The target was a bacterial DUF1643 domain-containing protein.

Target sequence: MKSHWLYSKTSDNKARFLLGEKGNKTLICIGINPSTAEPDNLDRTLTVVKRFSRDLKYNSWLMLNVYPQRATNPNNLDLEINSEYHFENLKQIETFLKTGKFDIWAAWGTNISKRKYLFSCLKDIVSITKKHSINWHTIGKKSKEGHPHHPLYLDKKLGLDSFDIKEYLQKNIKKS

Starting minibinder sequence: MTIFEELPPQVREQIEQEFAGLGFEETEDELTVIVPRDFEDADDFFFELSRKFDLDVEHFERDGKEYVRVIIRRQ

Predicted complex (target, then binder):
Amino acid sequence: MKSHWLYSKTSDNKARFLLGEKGNKTLICIGINPSTAEPDNLDRTLTVVKRFSRDLKYNSWLMLNVYPQRATNPNNLDLEINSEYHFENLKQIETFLKTGKFDIWAAWGTNISKRKYLFSCLKDIVSITKKHSINWHTIGKKSKEGHPHHPLYLDKKLGLDSFDIKEYLQKNIKKS
Amino acid sequence: MTIFEELPPQVREQIEQEFAGLGFEETEDELTVIVPRDFEDADDFFFELSRKFDLDVEHFERDGKEYVRVIIRRQ
Repeated sequence: MKSHWLYSKTSDNKARFLLGEKGNKTLICIGINPSTAEPDNLDRTLTVVKRFSRDLKYNSWLMLNVYPQRATNPNNLDLEINSEYHFENLKQIETFLKTGKFDIWAAWGTNISKRKYLFSCLKDIVSITKKHSINWHTIGKKSKEGHPHHPLYLDKKLGLDSFDIKEYLQKNIKKS
Repeated sequence: MTIFEELPPQVREQIEQEFAGLGFEETEDELTVIVPRDFEDADDFFFELSRKFDLDVEHFERDGKEYVRVIIRRQ
């Protein structure tokens, strides 16, 4: 059972870095922060992510997050960044990206604006991806303000669209 | 008790105040609500619903505007 899961978290279970199912064609989804999901007990968000991955002809999926703090409501994210969480998140992400070439589905939603540090965290993640073979996507259209939508929002018939992550960051970093 | 009455209070209030005129149908097993394609705090709306309910989401267009049909069922 554990052999087919990609799973990494802090020992106190307050942060999760990786959750997914192994395979040789992986779709990576990047959400805002983890909720309650764990191996053999997926939440609604990850059930949707797994379904999209299968329907889009991937045999593996991996949920990553802009910030790894578990919270069922992003409004409950700490007001200040935990630098150790962010550092470990970057390390875990880069370690996985070294294993191959990947498609990334951006899905962090409008909650990226809930804390000032979330855009900074995303910028660091994107910087790592520039060193690796990564194709950026959304599923469906973006919000009016240009944010990729959370998976729960998406009509199940939608597919991958290309996503200009560099342009996205430029617009949102300067928009203050 | 209807599904509408079981909704989180903030979601119920938002439906009544902001979305009531867009579409609302309830049966014993299913509540269907139509919301705009893009609205403030949309991700919070879907997060709160998904904690307690099964959701189906359908995007559609009506009179040149985009909407989302949210079909809400008990787990």

All structures and binding effects described here were computed rather than measured, and may be mistaken.

## Variant 1: position 37

Mutating R to Y at position 37, in a binder loop, was expected to enhance affinity. The arginine had rested against target K141 and hydrogen-bonded to the backbone of K141 and K142. Tyrosine gave up the K142 bond but kept the K141 contacts and added packing against target Y153, suggesting that an aromatic ring suited this spot. Elsewhere, binder D54 lost its salt bridge to target R44. This variant became the reference.

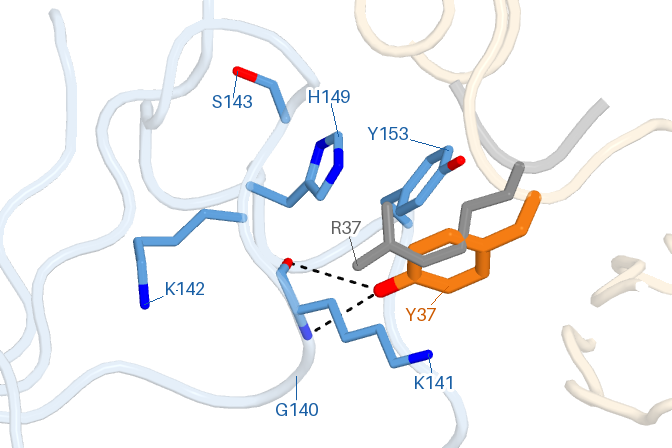
R to Y at position 37, with the old side chain gray, the new one orange, and target residues including K141, K142 and Y153 blue. The close-ups each come from a single predicted structure, whose polar contacts are dashed; the text goes by what most predictions agree on, which may be fewer bonds.

## Variant 2: position 43

With D to S at position 43, in the binder's second helix, predicted affinity was far lower. The aspartate had hydrogen-bonded to both the backbone and side chain of target T110. The variant could not be placed reliably on the target, perhaps because serine lacks the reach and charge to hold that site.

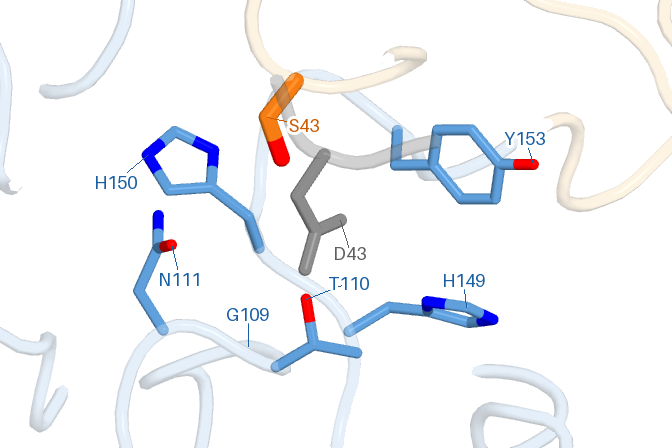
D to S at position 43, beside target T110, N111 and H150.

## Variant 3: positions 37 and 39

Combining Y to L at position 37 with F to K at position 39 was expected to give a much weaker binder. Binder Y37 had lain against target K141 and Y153, while F39 only grazed Y153. No dependable complex emerged. Leucine cannot form tyrosine's side-chain hydrogen bond, and lysine may have unsettled the binder loop, but these effects were not separated.

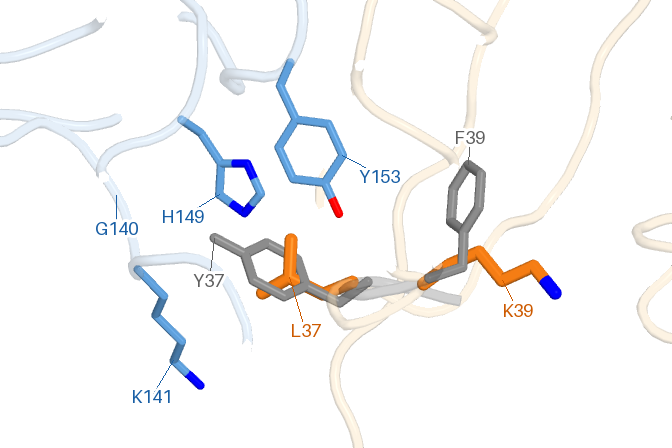
Y to L at position 37 and F to K at position 39, overlaid on the reference pose near target K141 and Y153.

## Variant 4: position 54

Changing D to Q at position 54, in the binder's third strand, left predicted affinity about the same. The aspartate had no persistent target contact in the reference, whereas glutamine leaned on target R44. Meanwhile, the backbone hydrogen bond to R44 moved from binder L55 to F53. The contacts seemed to have been rearranged without net benefit, and D54 was retained.

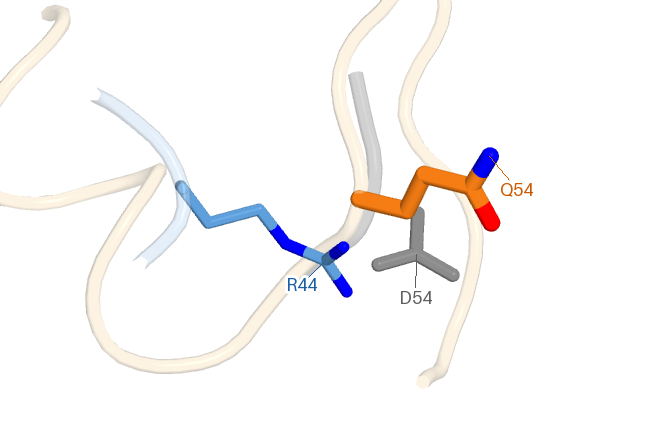
D to Q at position 54, next to target R44.

## Variant 5: position 59

The variant with H to K at position 59 was predicted to bind far more weakly. From the third strand, the histidine had hydrogen-bonded to the backbone of target Y153 and D155. With lysine, the binder's placement became uncertain. A histidine ring can both donate and accept hydrogen bonds in a fixed geometry, which a flexible amine probably could not imitate.

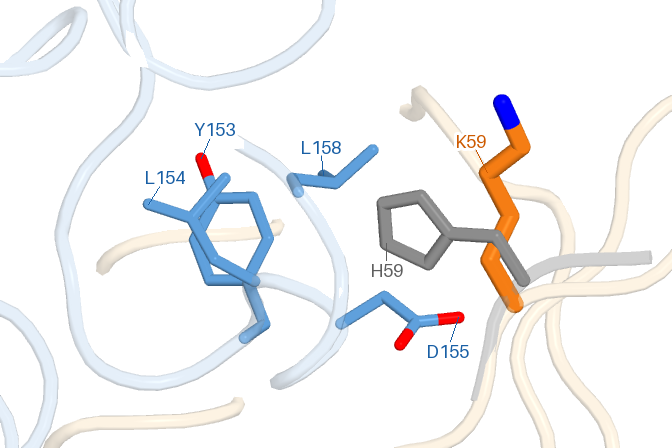
H to K at position 59, with target Y153, L154 and D155.

## Variant 6: positions 38 and 55

Together, D to F at position 38 and L to F at position 55 were expected to reduce affinity. In the binder loop, F38 lost the aspartate's hydrogen bond to the backbone of target K144 and lay against T110, K142, S143 and H149. On the third strand, binder F55 kept the backbone bond to target R44 and added packing there. The extra packing may not have repaid the lost polar contact, though neither mutation was tested alone.

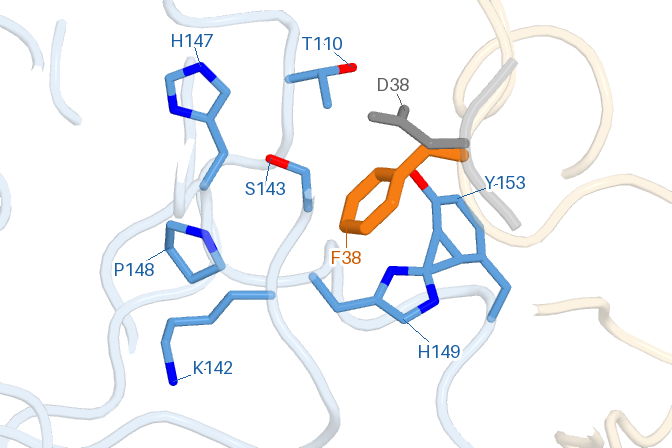
D to F at position 38, with the old binder overlaid on the new pose near target T110, K142, S143 and H149.

## Variant 7: positions 43 and 59

After mutation of D to N at position 43 and H to N at position 59, predicted affinity was much lower. Binder D43 had bonded to target T110, and H59 to target Y153 and D155. The variant had no convincing bound arrangement. Asparagine can form hydrogen bonds, but it lacks aspartate's charge and histidine's reach, and either difference could have mattered.

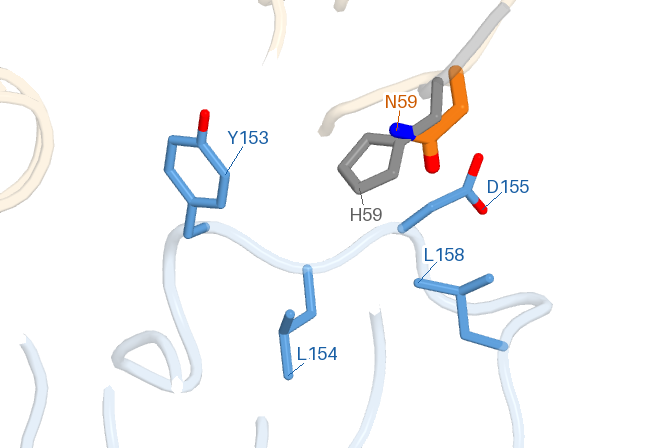
H to N at position 59, superimposed on the reference pose beside target Y153, L154 and D155.

## Variant 8: position 46

A change of F to W at position 46, in the second helix, was expected to reduce affinity sharply. The phenylalanine had sat against target Y153, and with tryptophan no trustworthy complex was obtained. Both residues are aromatic, so the likely difficulty was fitting the larger ring into the available space.

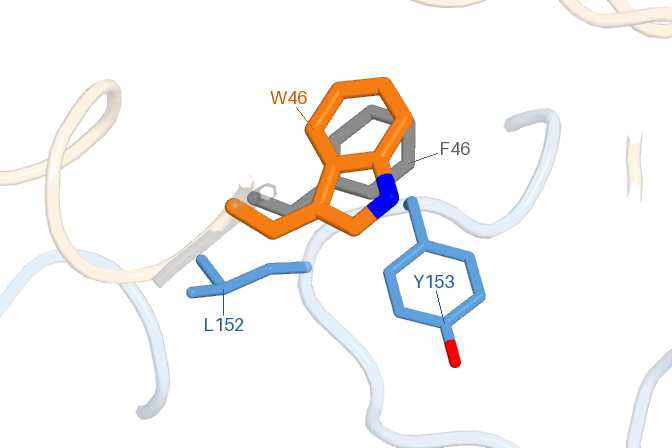
F to W at position 46, with target L152 and Y153.

## Variant 9: positions 43 and 55

The variant pairing D to E at position 43 with L to F at position 55 was predicted to bind more tightly. Glutamate preserved the hydrogen bonds to target T110, reached N111 as well, and nestled against G109 and H150. Binder F55 retained its backbone bond to target R44 and gained contact with L152. A longer acid and a broader hydrophobic side chain could each have helped, and both were carried into the new reference.

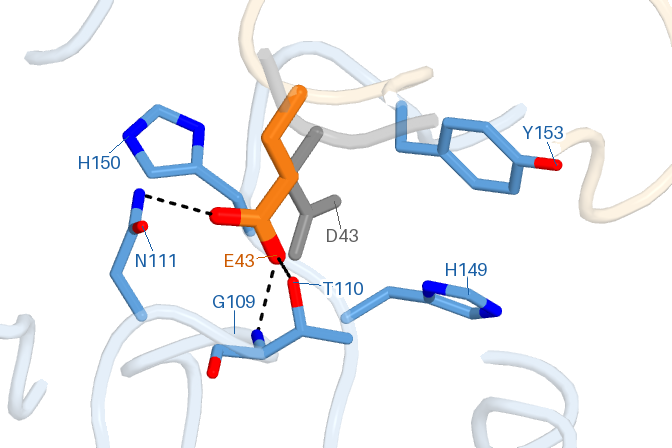
D to E at position 43, among target G109, T110, N111 and H150.

## Variant 10: position 55

With F to V at position 55, the design was expected to be a weaker binder. The packing against target L152 and the backbone bond to target R44 both disappeared, leaving valine just brushing R44. The short, branched side chain was probably unable to keep this part of the strand seated, and F55 stayed.

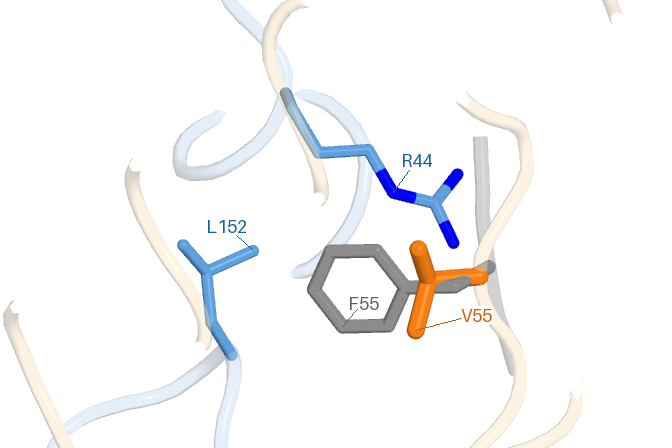
F to V at position 55, near target R44 and L152.

## Variant 11: positions 46 and 55

For F to Q at position 46 with F to Y at position 55, predicted affinity was far lower. Binder Q46 still touched target Y153 and also met L152, while Y55 replaced the phenylalanine's contacts with a hydrogen bond to the backbone of target L152. Both mutations brought polar groups to a largely hydrophobic patch, where shedding water may have cost more than the new bond returned.

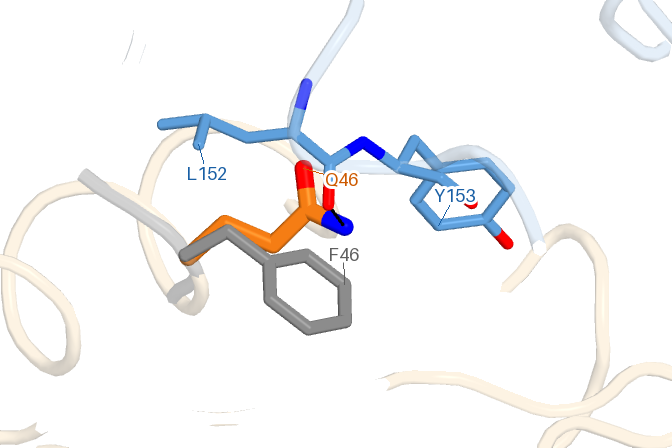
F to Q at position 46, beside target L152 and Y153.

## Variant 12: positions 38 and 58

Introducing D to F at position 38 and E to R at position 58 was expected to reduce affinity greatly. Binder R58 formed a salt bridge with target D155, but F38 lost the aspartate's contacts with target S143 and K144, and the binder shifted. Binder E43 lost its bond to the backbone of target T110 and came close to the like-charged target D43. This wider disruption apparently outweighed the favorable charge pair.

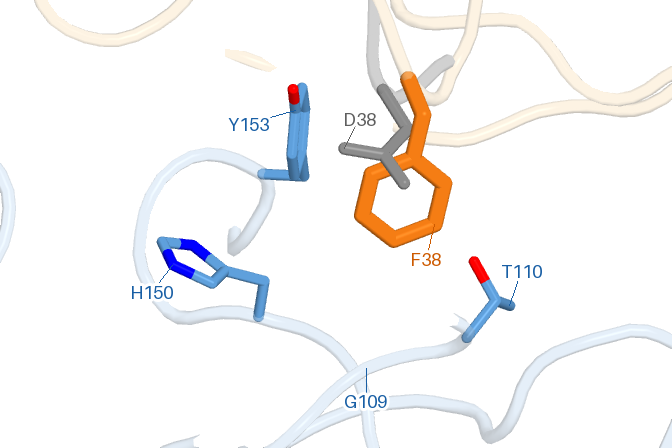
D to F at position 38, with the old binder superimposed on the new pose near target T110 and Y153.

## Variant 13: positions 38 and 57

Carrying D to I at position 38 and V to Y at position 57, the design was predicted to bind much more weakly. Binder D38 had bonded to the backbone of target K144, and V57, on the third strand, had rested on target L154. No reliable placement was found. Either the loss of the loop's polar side chain or crowding by tyrosine could have been responsible.

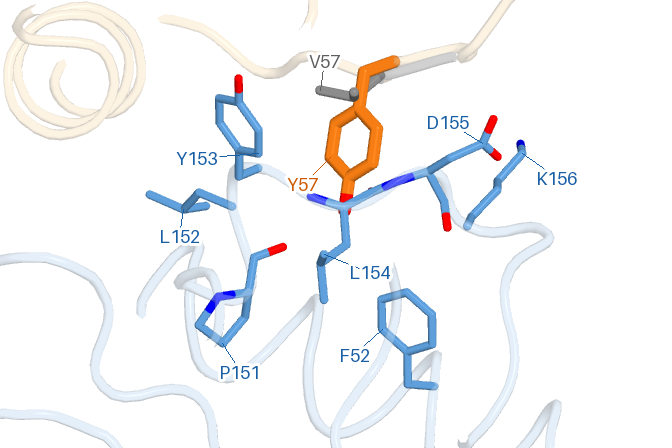
V to Y at position 57, overlaid on the reference pose near target L152, Y153 and L154.

## Variant 14: positions 42 and 47

With A to I at position 42 and F to I at position 47, both in the second helix, the design was expected to be a much stronger binder. I42 met target Y153, as alanine had, but offered more hydrophobic surface. Binder F47 had only skimmed target T72 and L152, whereas I47 settled against target H150.

On the binder strand, V57 gained contact with target Y153 and H59 with target L154, although binder Y37 and D38 lost some contacts. The mutations may have seated helix and strand more snugly, but their separate contributions were unknown. This variant became the reference.

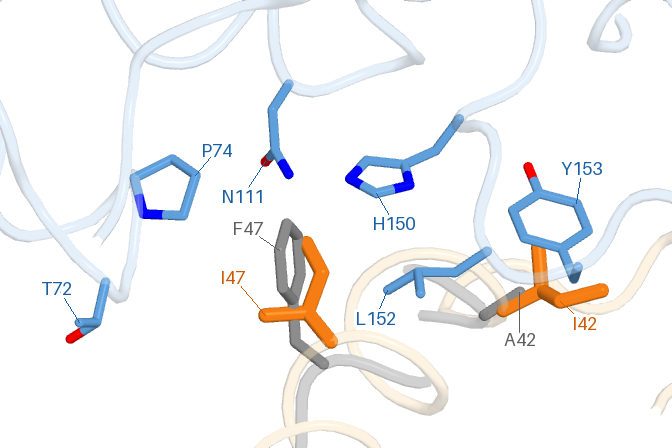
A to I at position 42 and F to I at position 47, with target T72, H150, L152 and Y153.

## Variant 15: positions 46 and 55

When F to I at position 46 was combined with F to L at position 55, predicted affinity was far lower. Binder I46 kept contact with target L152 but lost Y153, and L55 no longer held target R44 or L152. Both replacements were hydrophobic, so the size or flat shape of a ring seemed to matter at one or both positions.

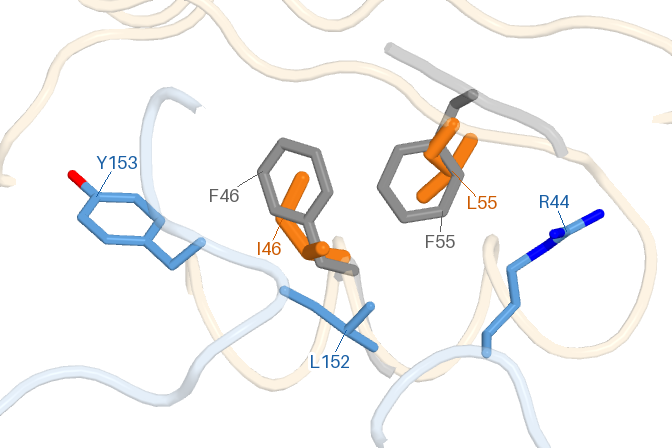
F to I at position 46 and F to L at position 55, near target R44, L152 and Y153.

## Variant 16: position 14

Mutating Q to K at position 14, in the binder's first helix, was expected to leave affinity essentially unchanged. Neither side chain made lasting contact with the target. Binder Y37 regained packing against target Y153, with no evident link to the distant mutation. The reference was kept.

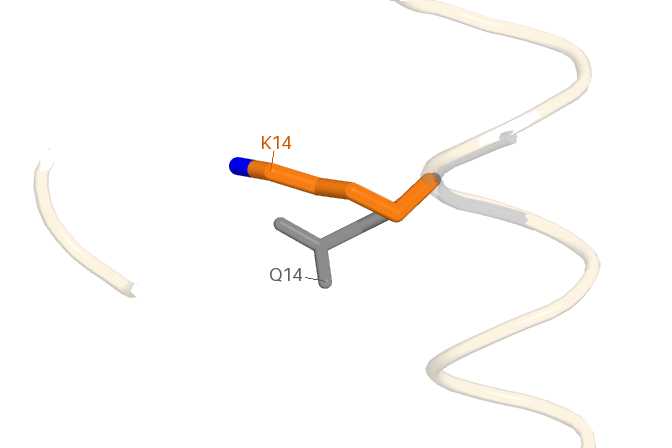
Q to K at position 14, with no target residue near enough to be drawn.

## The final design

Variant 14 was the best design overall and was predicted to bind far more tightly than the start. It carried R to Y at position 37, A to I at position 42, D to E at position 43, F to I at position 47 and L to F at position 55.

Final sequence: MTIFEELPPQVREQIEQEFAGLGFEETEDELTVIVPYDFEDIEDFFIELSRKFDFDVEHFERDGKEYVRVIIRRQ

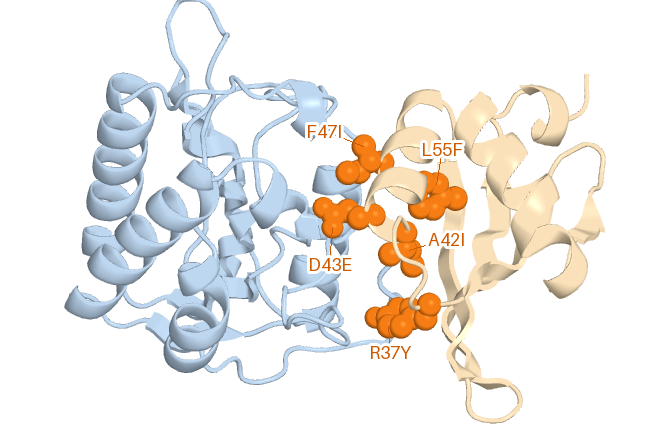
The final complex, with the target pale blue, the binder pale orange and the side chains that differ from the start as orange spheres.

The predictions favored a closely fitted hydrophobic surface over target L152, Y153 and L154, supplied by binder I42, F46, F55 and V57, with I47 against target H150. Phenylalanine fared best at positions 46 and 55, and the isoleucines at 42 and 47 were favored as a pair.

Around this patch, they favored precisely placed polar groups: an acid at binder position 43 for target T110 and N111, histidine at 59 for the backbone of target Y153 and D155, and tyrosine at 37 beside target K141 and H149. Binder E66 also formed a salt bridge with target K141, though it was never varied.

The clearest choices to avoid, according to the predictions, were serine at binder position 43, tryptophan at 46, valine at 55 and lysine at 59. Hydrophobic replacements for binder D38 and polar replacements for F46 and F55 were also disfavored, although these were seen only in paired mutations.